# Minibinder variants against a putative acetyltransferase

The target is a putative acetyltransferase from Alphaproteobacteria.

Target sequence: MAETRIRPARPEEAAALTALAVRSKGHWPYDETMMAVFRRTIVITAEDIAAHCVLVHETAGVADGVAVLIAHGEEAELDHLWVDPPAIGLGVGKRLFQAVAEQAKRAGAVRIVLNSDPYAEAFYGKLGAVRIGDHPVAEIPDRILPRMAFSLGGG

Starting binder: RVLDLVEVLESGEYKLGNTLLRLTYKVKYKGEKFKVYAVAFKDGDEYYKYFVIRYDEDAEVTEELKELAKELGKELAEEALEKLKERQ

Predicted complex (target, then binder):
């Protein structure tokens, strides 16, 4: 069995984690016009790593997932959750989500909110998130993302 | 302490169990504002510390300000590490 763990990101990993995020986005059947936009708008910076809860999932010492959680008092925003395509379907996303949810609770949040890729809505639904609205994407006309919430109170 | 040379506008502490501690300071020095994120964490048996400086978008960033911010960052990163080690 391959050994797995979750750890804080290091700031020197910013470029590698950004590349992981872009690879993860490219798993879905987006055309090159869309991917060009994603490459310039999906970024994880050293400042993000220093300022927020940024967790990395490793399998056999190799990073294959990343999550970025931004705390806003009683509410926390899941800004990023990416799984490297070879690791999709192995529980990495669920383990990362559970890890950041625990940190959101410790920070005093009562729910996590996120703008889901449409391809990922079912994943968040299975974890217990519910769709609470729509998020129009400024950079891509007519693209609307499911806005989802996950309750941290009582359960 | 370098922290005594600045006006502290905001500060905060964030903990991830016993494995990470972050100190965040928004400060003002000679009219210019900046933030320091000072982080310490444990990975396995090793401890790490670092800092990141973010100047306000309209700040005039002189060499004096850079040097002060760097020294403040070093001081706060060491404080974060000491606090993290005190927890276990």
């Amino acid at each position: 069995m391959a050994e797995t763990r979750i750890r804080p990101a290091r700031p020197e990993e910013a470029a590698a984690l950004t590349a992981l995020a872009v690879r993860s986005k490219g798993h879905w059947p987006y055309d090159e016009t869309m991917m060009a936009v994603f490459r310039r708008t999906i970024v994880i910076t050293a400042e993000d790593i220093a300022a927020h809860c940024v967790l990395v999932h490793e399998t056999a010492g190799v990073a294959d997932g990343v999550a970025v959680l931004i705390a806003h008092g009683e509410e926390a925003e899941l800004d990023h959750l990416w799984v490297d395509p070879p690791a999709i379907g192995l529980g990495v996303g669920k383990r990362l989500f559970q890890a950041v949810a625990e940190q959101a609770k410790r920070a005093g949040a009562v729910r996590i909110v996120l703008n889901s890729d449409p391809y990922a809505e079912a994943f968040y639904g299975k974890l217990g998130a519910v769709r609470i609205g729509d998020h129009p994407v400024a950079e891509i006309p007519d693209r609307i993302l499911p806005r989802m919430a996950f309750s941290l109170g009582g359960g | 302490r370098v922290l005594d040379l600045v006006e502290v506008l905001e500060s905060g502490e964030y903990k991830l169990g016993n494995t990470l501690l972050r100190l965040t300071y928004k400060v003002k020095y000679k009219g210019e504002k900046f933030k320091v994120y000072a982080v310490a964490f444990k990975d396995g048996d090793e401890y790490y510390k670092y800092f990141v400086i973010r100047y306000d978008e309209d700040a005039e960033v002189t060499e004096e300000l850079k040097e002060l911010a760097k020294e403040l960052g070093k001081e706060l990163a060491e404080e974060a590490l000491e606090k993290l080690k005190e927890r276990q």

Every structure here is predicted, and every binding outcome is inferred from those structures rather than measured.

## Binder strands 1 to 3

The starting binder is the first baseline and has no reliable pose, so its contacts are unknown. How does mutating its Arg22 to Phe affect the favourability of binding?

Prediction: It goes down. The variant cannot be placed reliably either, so no contact explains the drop.

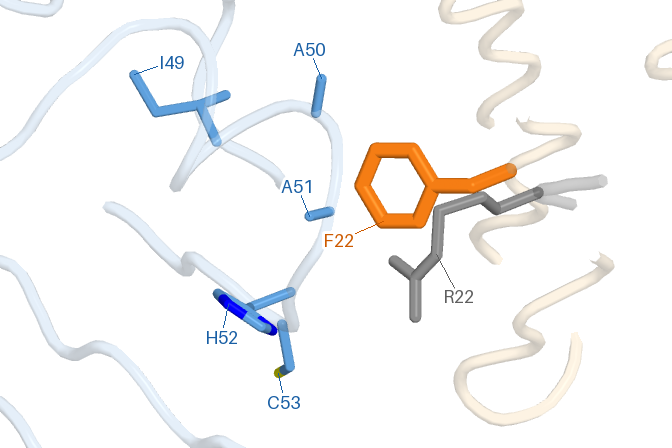
Arg22 to Phe, with the old side chain in gray, the new one in orange, and target residues including Ala51 and His52 in blue. Here and below, any dashes link polar atoms that lie close in one sampled model; the text goes by what most predictions agree on, which may be fewer bonds.

Is Arg22 to Phe likely to hurt the interaction when paired with Asp43 to His, at another binder position whose contacts are unknown?

Prediction: Yes, the pair likely hurts it. The pose remains uncertain, leaving the cause open, and the baseline stands.

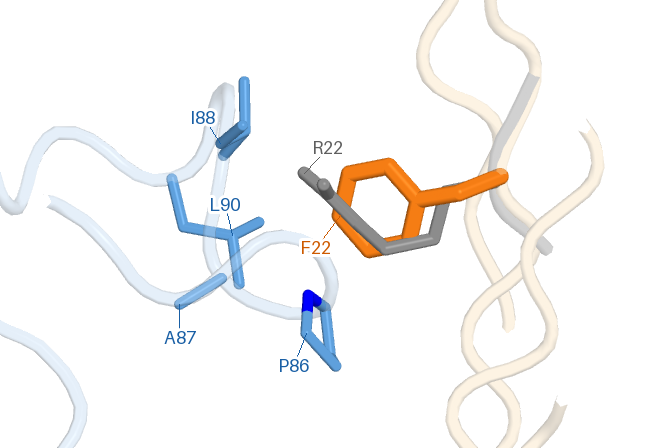
Arg22 to Phe near target Pro86, Ile88 and Leu90, with the old binder laid onto the variant's pose.

Binder Leu16, on strand 1, also has no assignable contacts. Is Leu16 to Val a mutation you would regret ordering?

Prediction: No, modelled binding improves greatly. A credible pose appears, with Val16 resting against target Gln103. Valine is shorter than leucine and favours strands, so it may fit better or steady the sheet. This variant becomes the baseline.

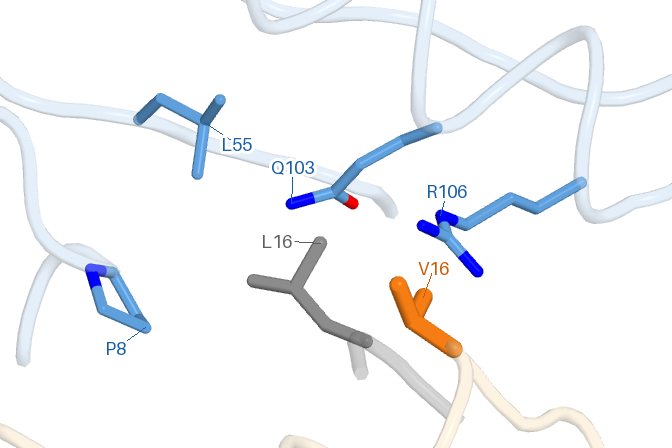
Leu16 to Val, with target Pro8, Leu55, Gln103 and Arg106.

## Around target Pro8, Arg10 and Ala50

Binder Phe41 lies against target Pro8, while binder Asp43 forms salt bridges with target Arg5 and Arg10. Should Phe41 to Val with Asp43 to Tyr be avoided?

Prediction: Yes, computed binding drops sharply, and the pose becomes uncertain. Losing the ring against proline, the negative charge beside the arginines, or both could be responsible. Neither mutation is kept.

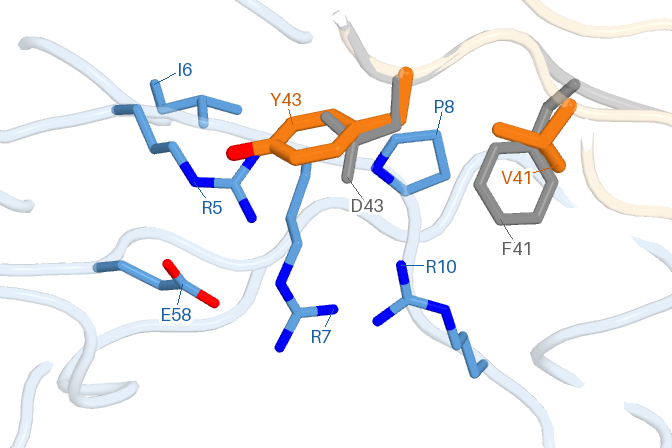
Phe41 to Val and Asp43 to Tyr, laid onto the baseline pose near target Arg5, Pro8 and Arg10.

Binder Tyr37 hydrogen-bonds to target Glu47 and presses against it, Ala50 and Ala51. Binder Tyr50 covers target Pro11 and Ala50 and hydrogen-bonds to the backbone of Ile49. How do Tyr37 to Trp and Tyr50 to Leu affect the favourability of binding?

Prediction: It falls steeply, and no dependable pose remains. Both hydroxyl groups are gone and both side chains change shape, which plausibly spoils a close fit over the target's alanines. The baseline keeps its tyrosines.

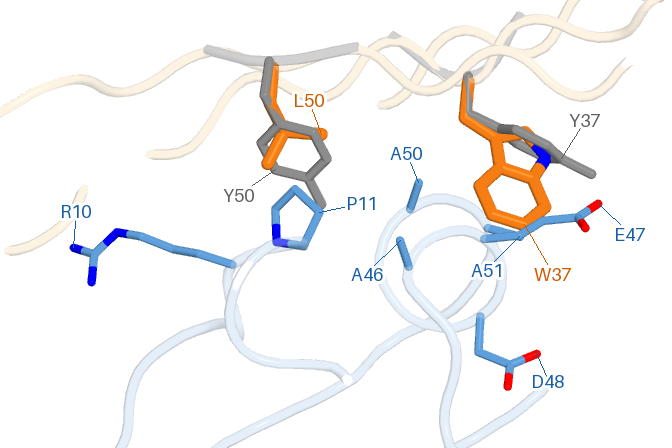
Tyr37 to Trp and Tyr50 to Leu, laid onto the baseline pose near target Pro11, Glu47, Ala50 and Ala51.

## Around target Arg10, Gln103 and Arg106

Binder Thr19 has no consistent target contact, and binder Tyr48 only grazes target Arg10. Are Thr19 to Asp and Tyr48 to Glu likely to hurt the interaction?

Prediction: No, they should help. Glu48 forms a salt bridge with target Arg10, and Asp19 just reaches target Arg106. Binder Tyr14 and Val39 lose their packing against target Ala107 and Ala50, respectively, but better charge pairing appears to outweigh that. Both mutations enter the baseline, their separate shares unknown.

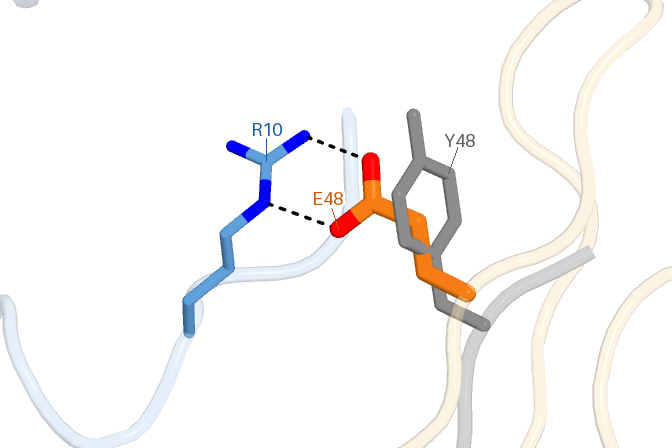
Tyr48 to Glu, with target Arg10.

Binder Val16 rests against target Gln103, and binder Arg54 meets target Glu47 through both packing and a salt bridge. Would you regret ordering Val16 to Ser with Arg54 to Lys?

Prediction: No, expected binding improves. Ser16 hydrogen-bonds to target Gln103 and Arg106, while Lys54 stays against Glu47 without the salt bridge. Elsewhere, binder Asp19 gains a salt bridge with target Arg106, binder Tyr14 returns to target Ala107, and binder Tyr50 picks up its hydrogen bond to the backbone of target Ile49. A small polar side chain may suit the glutamine and arginine facing position 16, though neither mutation is tested alone. Both are carried forward.

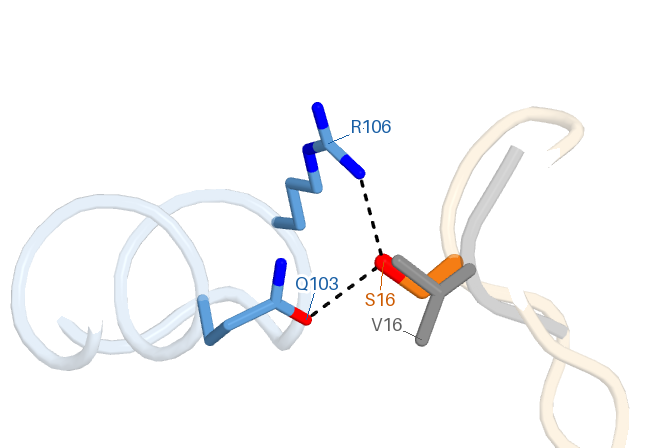
Val16 to Ser, with target Gln103 and Arg106.

## Around target Glu47, Ala51 and Ala107

Binder Arg22 hydrogen-bonds to the backbone of target Ala51 and lies along Ala51 and His52. Binder Lys54 leans on target Glu47. Should Arg22 to Phe with Lys54 to His be avoided?

Prediction: Yes, modelled binding is much weaker, with no trustworthy pose. Phenylalanine cannot donate arginine's hydrogen bond, and histidine is shorter than lysine and mostly uncharged; either may matter. The baseline is unchanged.

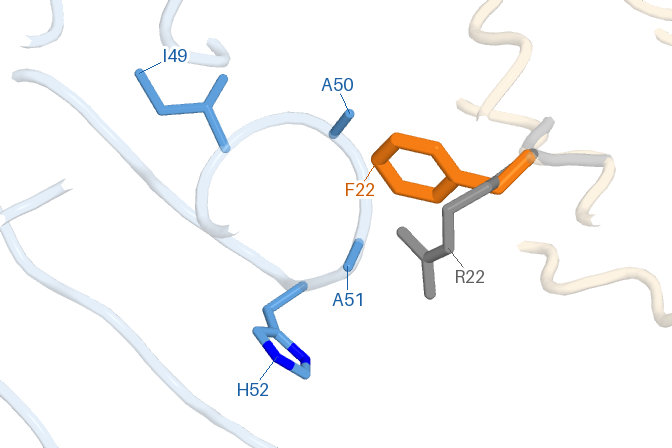
Arg22 to Phe, laid onto the baseline pose beside target Ile49, Ala50, Ala51 and His52.

Binder Tyr14 sits against target Ala107, and binder Glu48 pairs with target Arg10. What do Tyr14 to Arg and Glu48 to Gln do to the favourability of binding?

Prediction: It goes far down. Arg14 hydrogen-bonds to the backbone of target Ala51, and Gln48 to target Arg10. These bonds seem poor substitutes for aromatic packing and a salt bridge, and the variant is set aside.

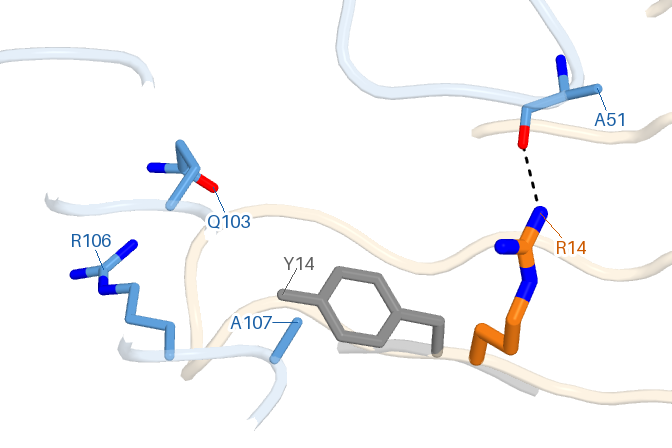
Tyr14 to Arg, with target Ala51, Gln103, Arg106 and Ala107.

Binder Tyr37 and Lys54 both contact target Glu47, with the tyrosine also covering target Ala50 and Ala51. Are Tyr37 to Glu and Lys54 to Gln likely to hurt the interaction?

Prediction: Yes, severely. The binder no longer has a well-defined placement. Removing a ring and a positive charge while adding an acid near Glu47 probably costs packing and introduces repulsion. The baseline holds.

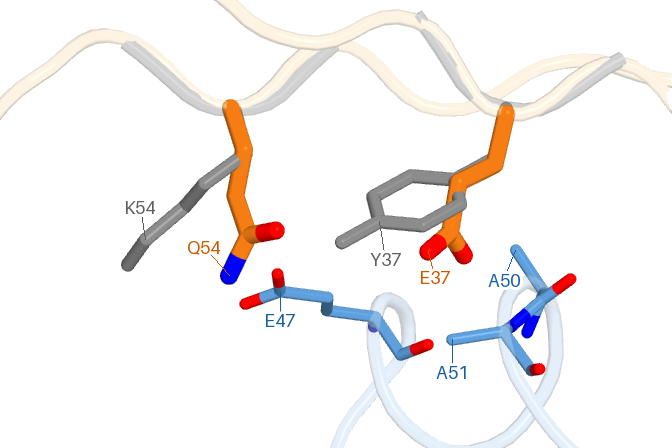
Tyr37 to Glu and Lys54 to Gln, laid onto the baseline pose by target Glu47, Ala50 and Ala51.

Binder Tyr14 contacts target Ala107, and binder Leu20 nestles against target Pro8. Would you regret ordering Tyr14 to Phe with Leu20 to Ser?

Prediction: Probably; computed binding gets worse. Phe14 still meets Ala107, but Ser20 makes no lasting contact. Lost nonpolar packing at Pro8 is a plausible cause, although the missing tyrosine hydroxyl could contribute. Neither mutation is retained.

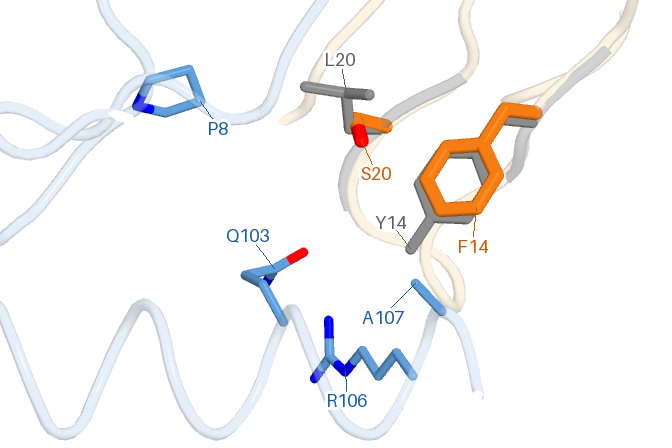
Tyr14 to Phe and Leu20 to Ser, with target Pro8, Gln103, Arg106 and Ala107.

The baseline still has its Tyr14 on target Ala107 and its Glu48 paired with target Arg10. Should Tyr14 to Trp with Glu48 to Lys be avoided?

Prediction: Yes, expected binding drops heavily. Trp14 only brushes target Gln103 and Ala107, Lys48 puts a positive charge near Arg10, and binder Tyr50 loses its hydrogen bond to target Ile49. Repulsion and a poorly seated larger ring may both contribute. The baseline stays.

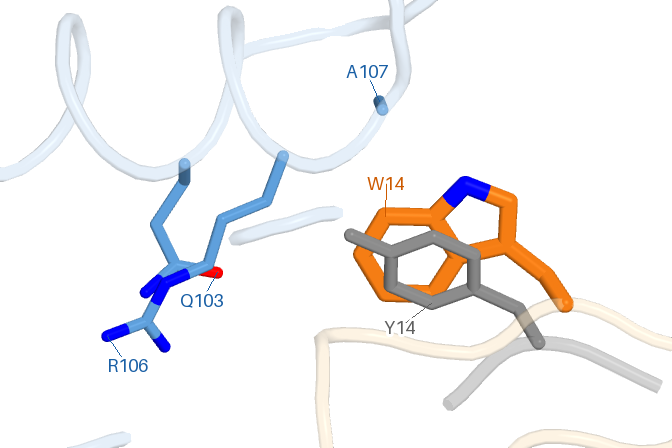
Tyr14 to Trp, with target Gln103, Arg106 and Ala107.

## Binder strands 2 to 4

Binder Asp19 forms a salt bridge with target Arg106, while binder Tyr37 spans target Glu47, Ala50 and Ala51. How do Asp19 to Ile and Tyr37 to Val affect the favourability of binding?

Prediction: It decreases greatly, and the pose is unresolved. Both replacements suit strands, but neither side chain can form the original polar contact, which may explain the loss. Both are left out.

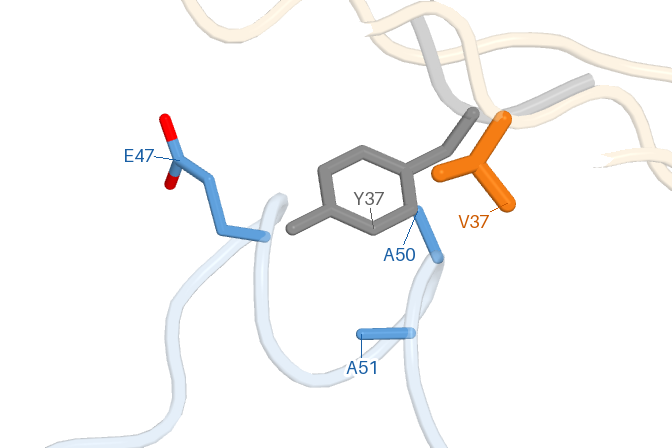
Tyr37 to Val, laid onto the baseline pose by target Glu47, Ala50 and Ala51.

Binder Arg22 engages target Ala51 and His52, and binder Glu48 pairs with target Arg10. Are Arg22 to Leu and Glu48 to Gln likely to hurt the interaction?

Prediction: Yes, by a wide margin. The binder takes a different pose, with Leu22 against target Ala14 and Val43 and Gln48 skimming target Arg39. This suggests that one or both original residues help set its position. The baseline is retained.

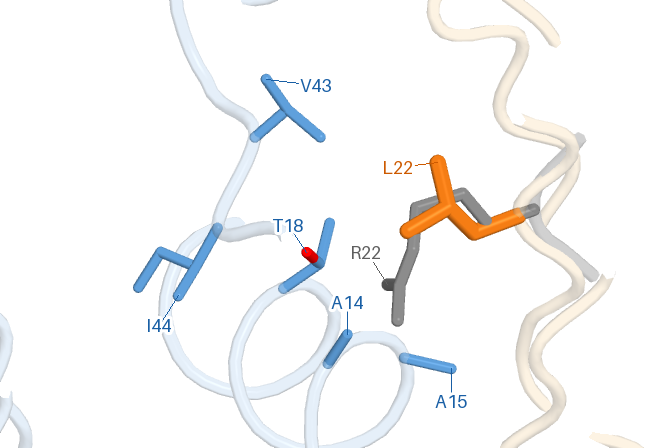
Arg22 to Leu near target Ala14, Thr18 and Val43, with the old binder laid onto the variant's pose.

Binder Tyr37 offers target Glu47 a hydrogen bond and covers target Ala50 and Ala51. Would you regret ordering Tyr37 to Arg alone?

Prediction: Probably; modelled binding gets far worse, and no convincing pose emerges. Although arginine could in principle pair with Glu47, opposite charge apparently cannot replace the fit of the ring and its hydroxyl. Tyr37 stays.

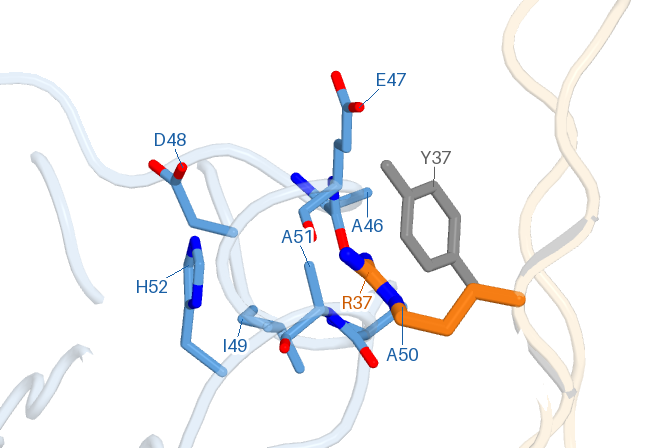
Tyr37 to Arg, laid onto the baseline pose along target Ala46 through His52.

## What this target wants from a binder

The best design carries Leu16 to Ser, Thr19 to Asp, Tyr48 to Glu and Arg54 to Lys. It is predicted to bind far better than the start, through a confidently modelled interface.

Final binder: RVLDLVEVLESGEYKSGNDLLRLTYKVKYKGEKFKVYAVAFKDGDEYEKYFVIKYDEDAEVTEELKELAKELGKELAEEALEKLKERQ

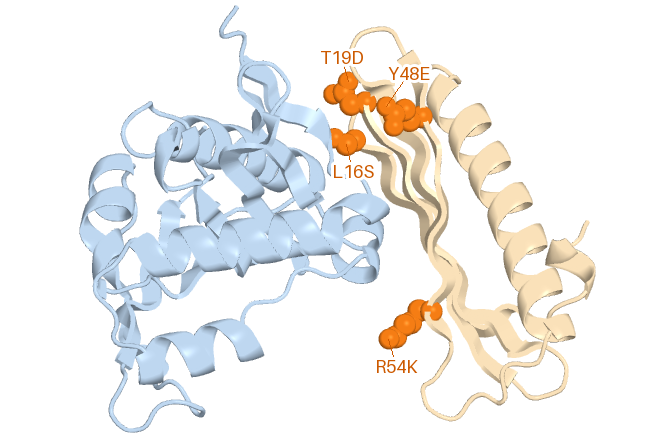
The final complex, with the target in pale blue, the binder in pale orange and the side chains that differ from the start as orange spheres.

The predictions favour a sheet that presents acids to the target's arginines: binder Asp19 to target Arg106, Asp43 to target Arg5 and Arg10, and Glu48 to target Arg10. At binder position 16 they favour something smaller than leucine, with serine supplying hydrogen bonds in the best design.

They also favour aromatic and nonpolar cover for the target's prolines and alanines. Binder Leu20 and Phe41 meet target Pro8, binder Tyr50 and Val52 meet target Pro11 and Ala50, and binder Val39 and Tyr14 meet target Ala50 and Ala107, respectively. Along target Glu47 through His52, binder Arg22, Tyr37 and Tyr50 combine packing with hydrogen bonds, and binder Lys54 adds packing.

Single mutations argue against Arg at binder position 37 and, in the starting design, Phe at 22. With less certainty about which mutation is responsible, the paired predictions disfavour other replacements of Tyr37, removing the interface acids, shrinking Leu20, Phe41 or Tyr50, and placing Arg or Trp at 14, Leu at 22, or His or Gln at 54.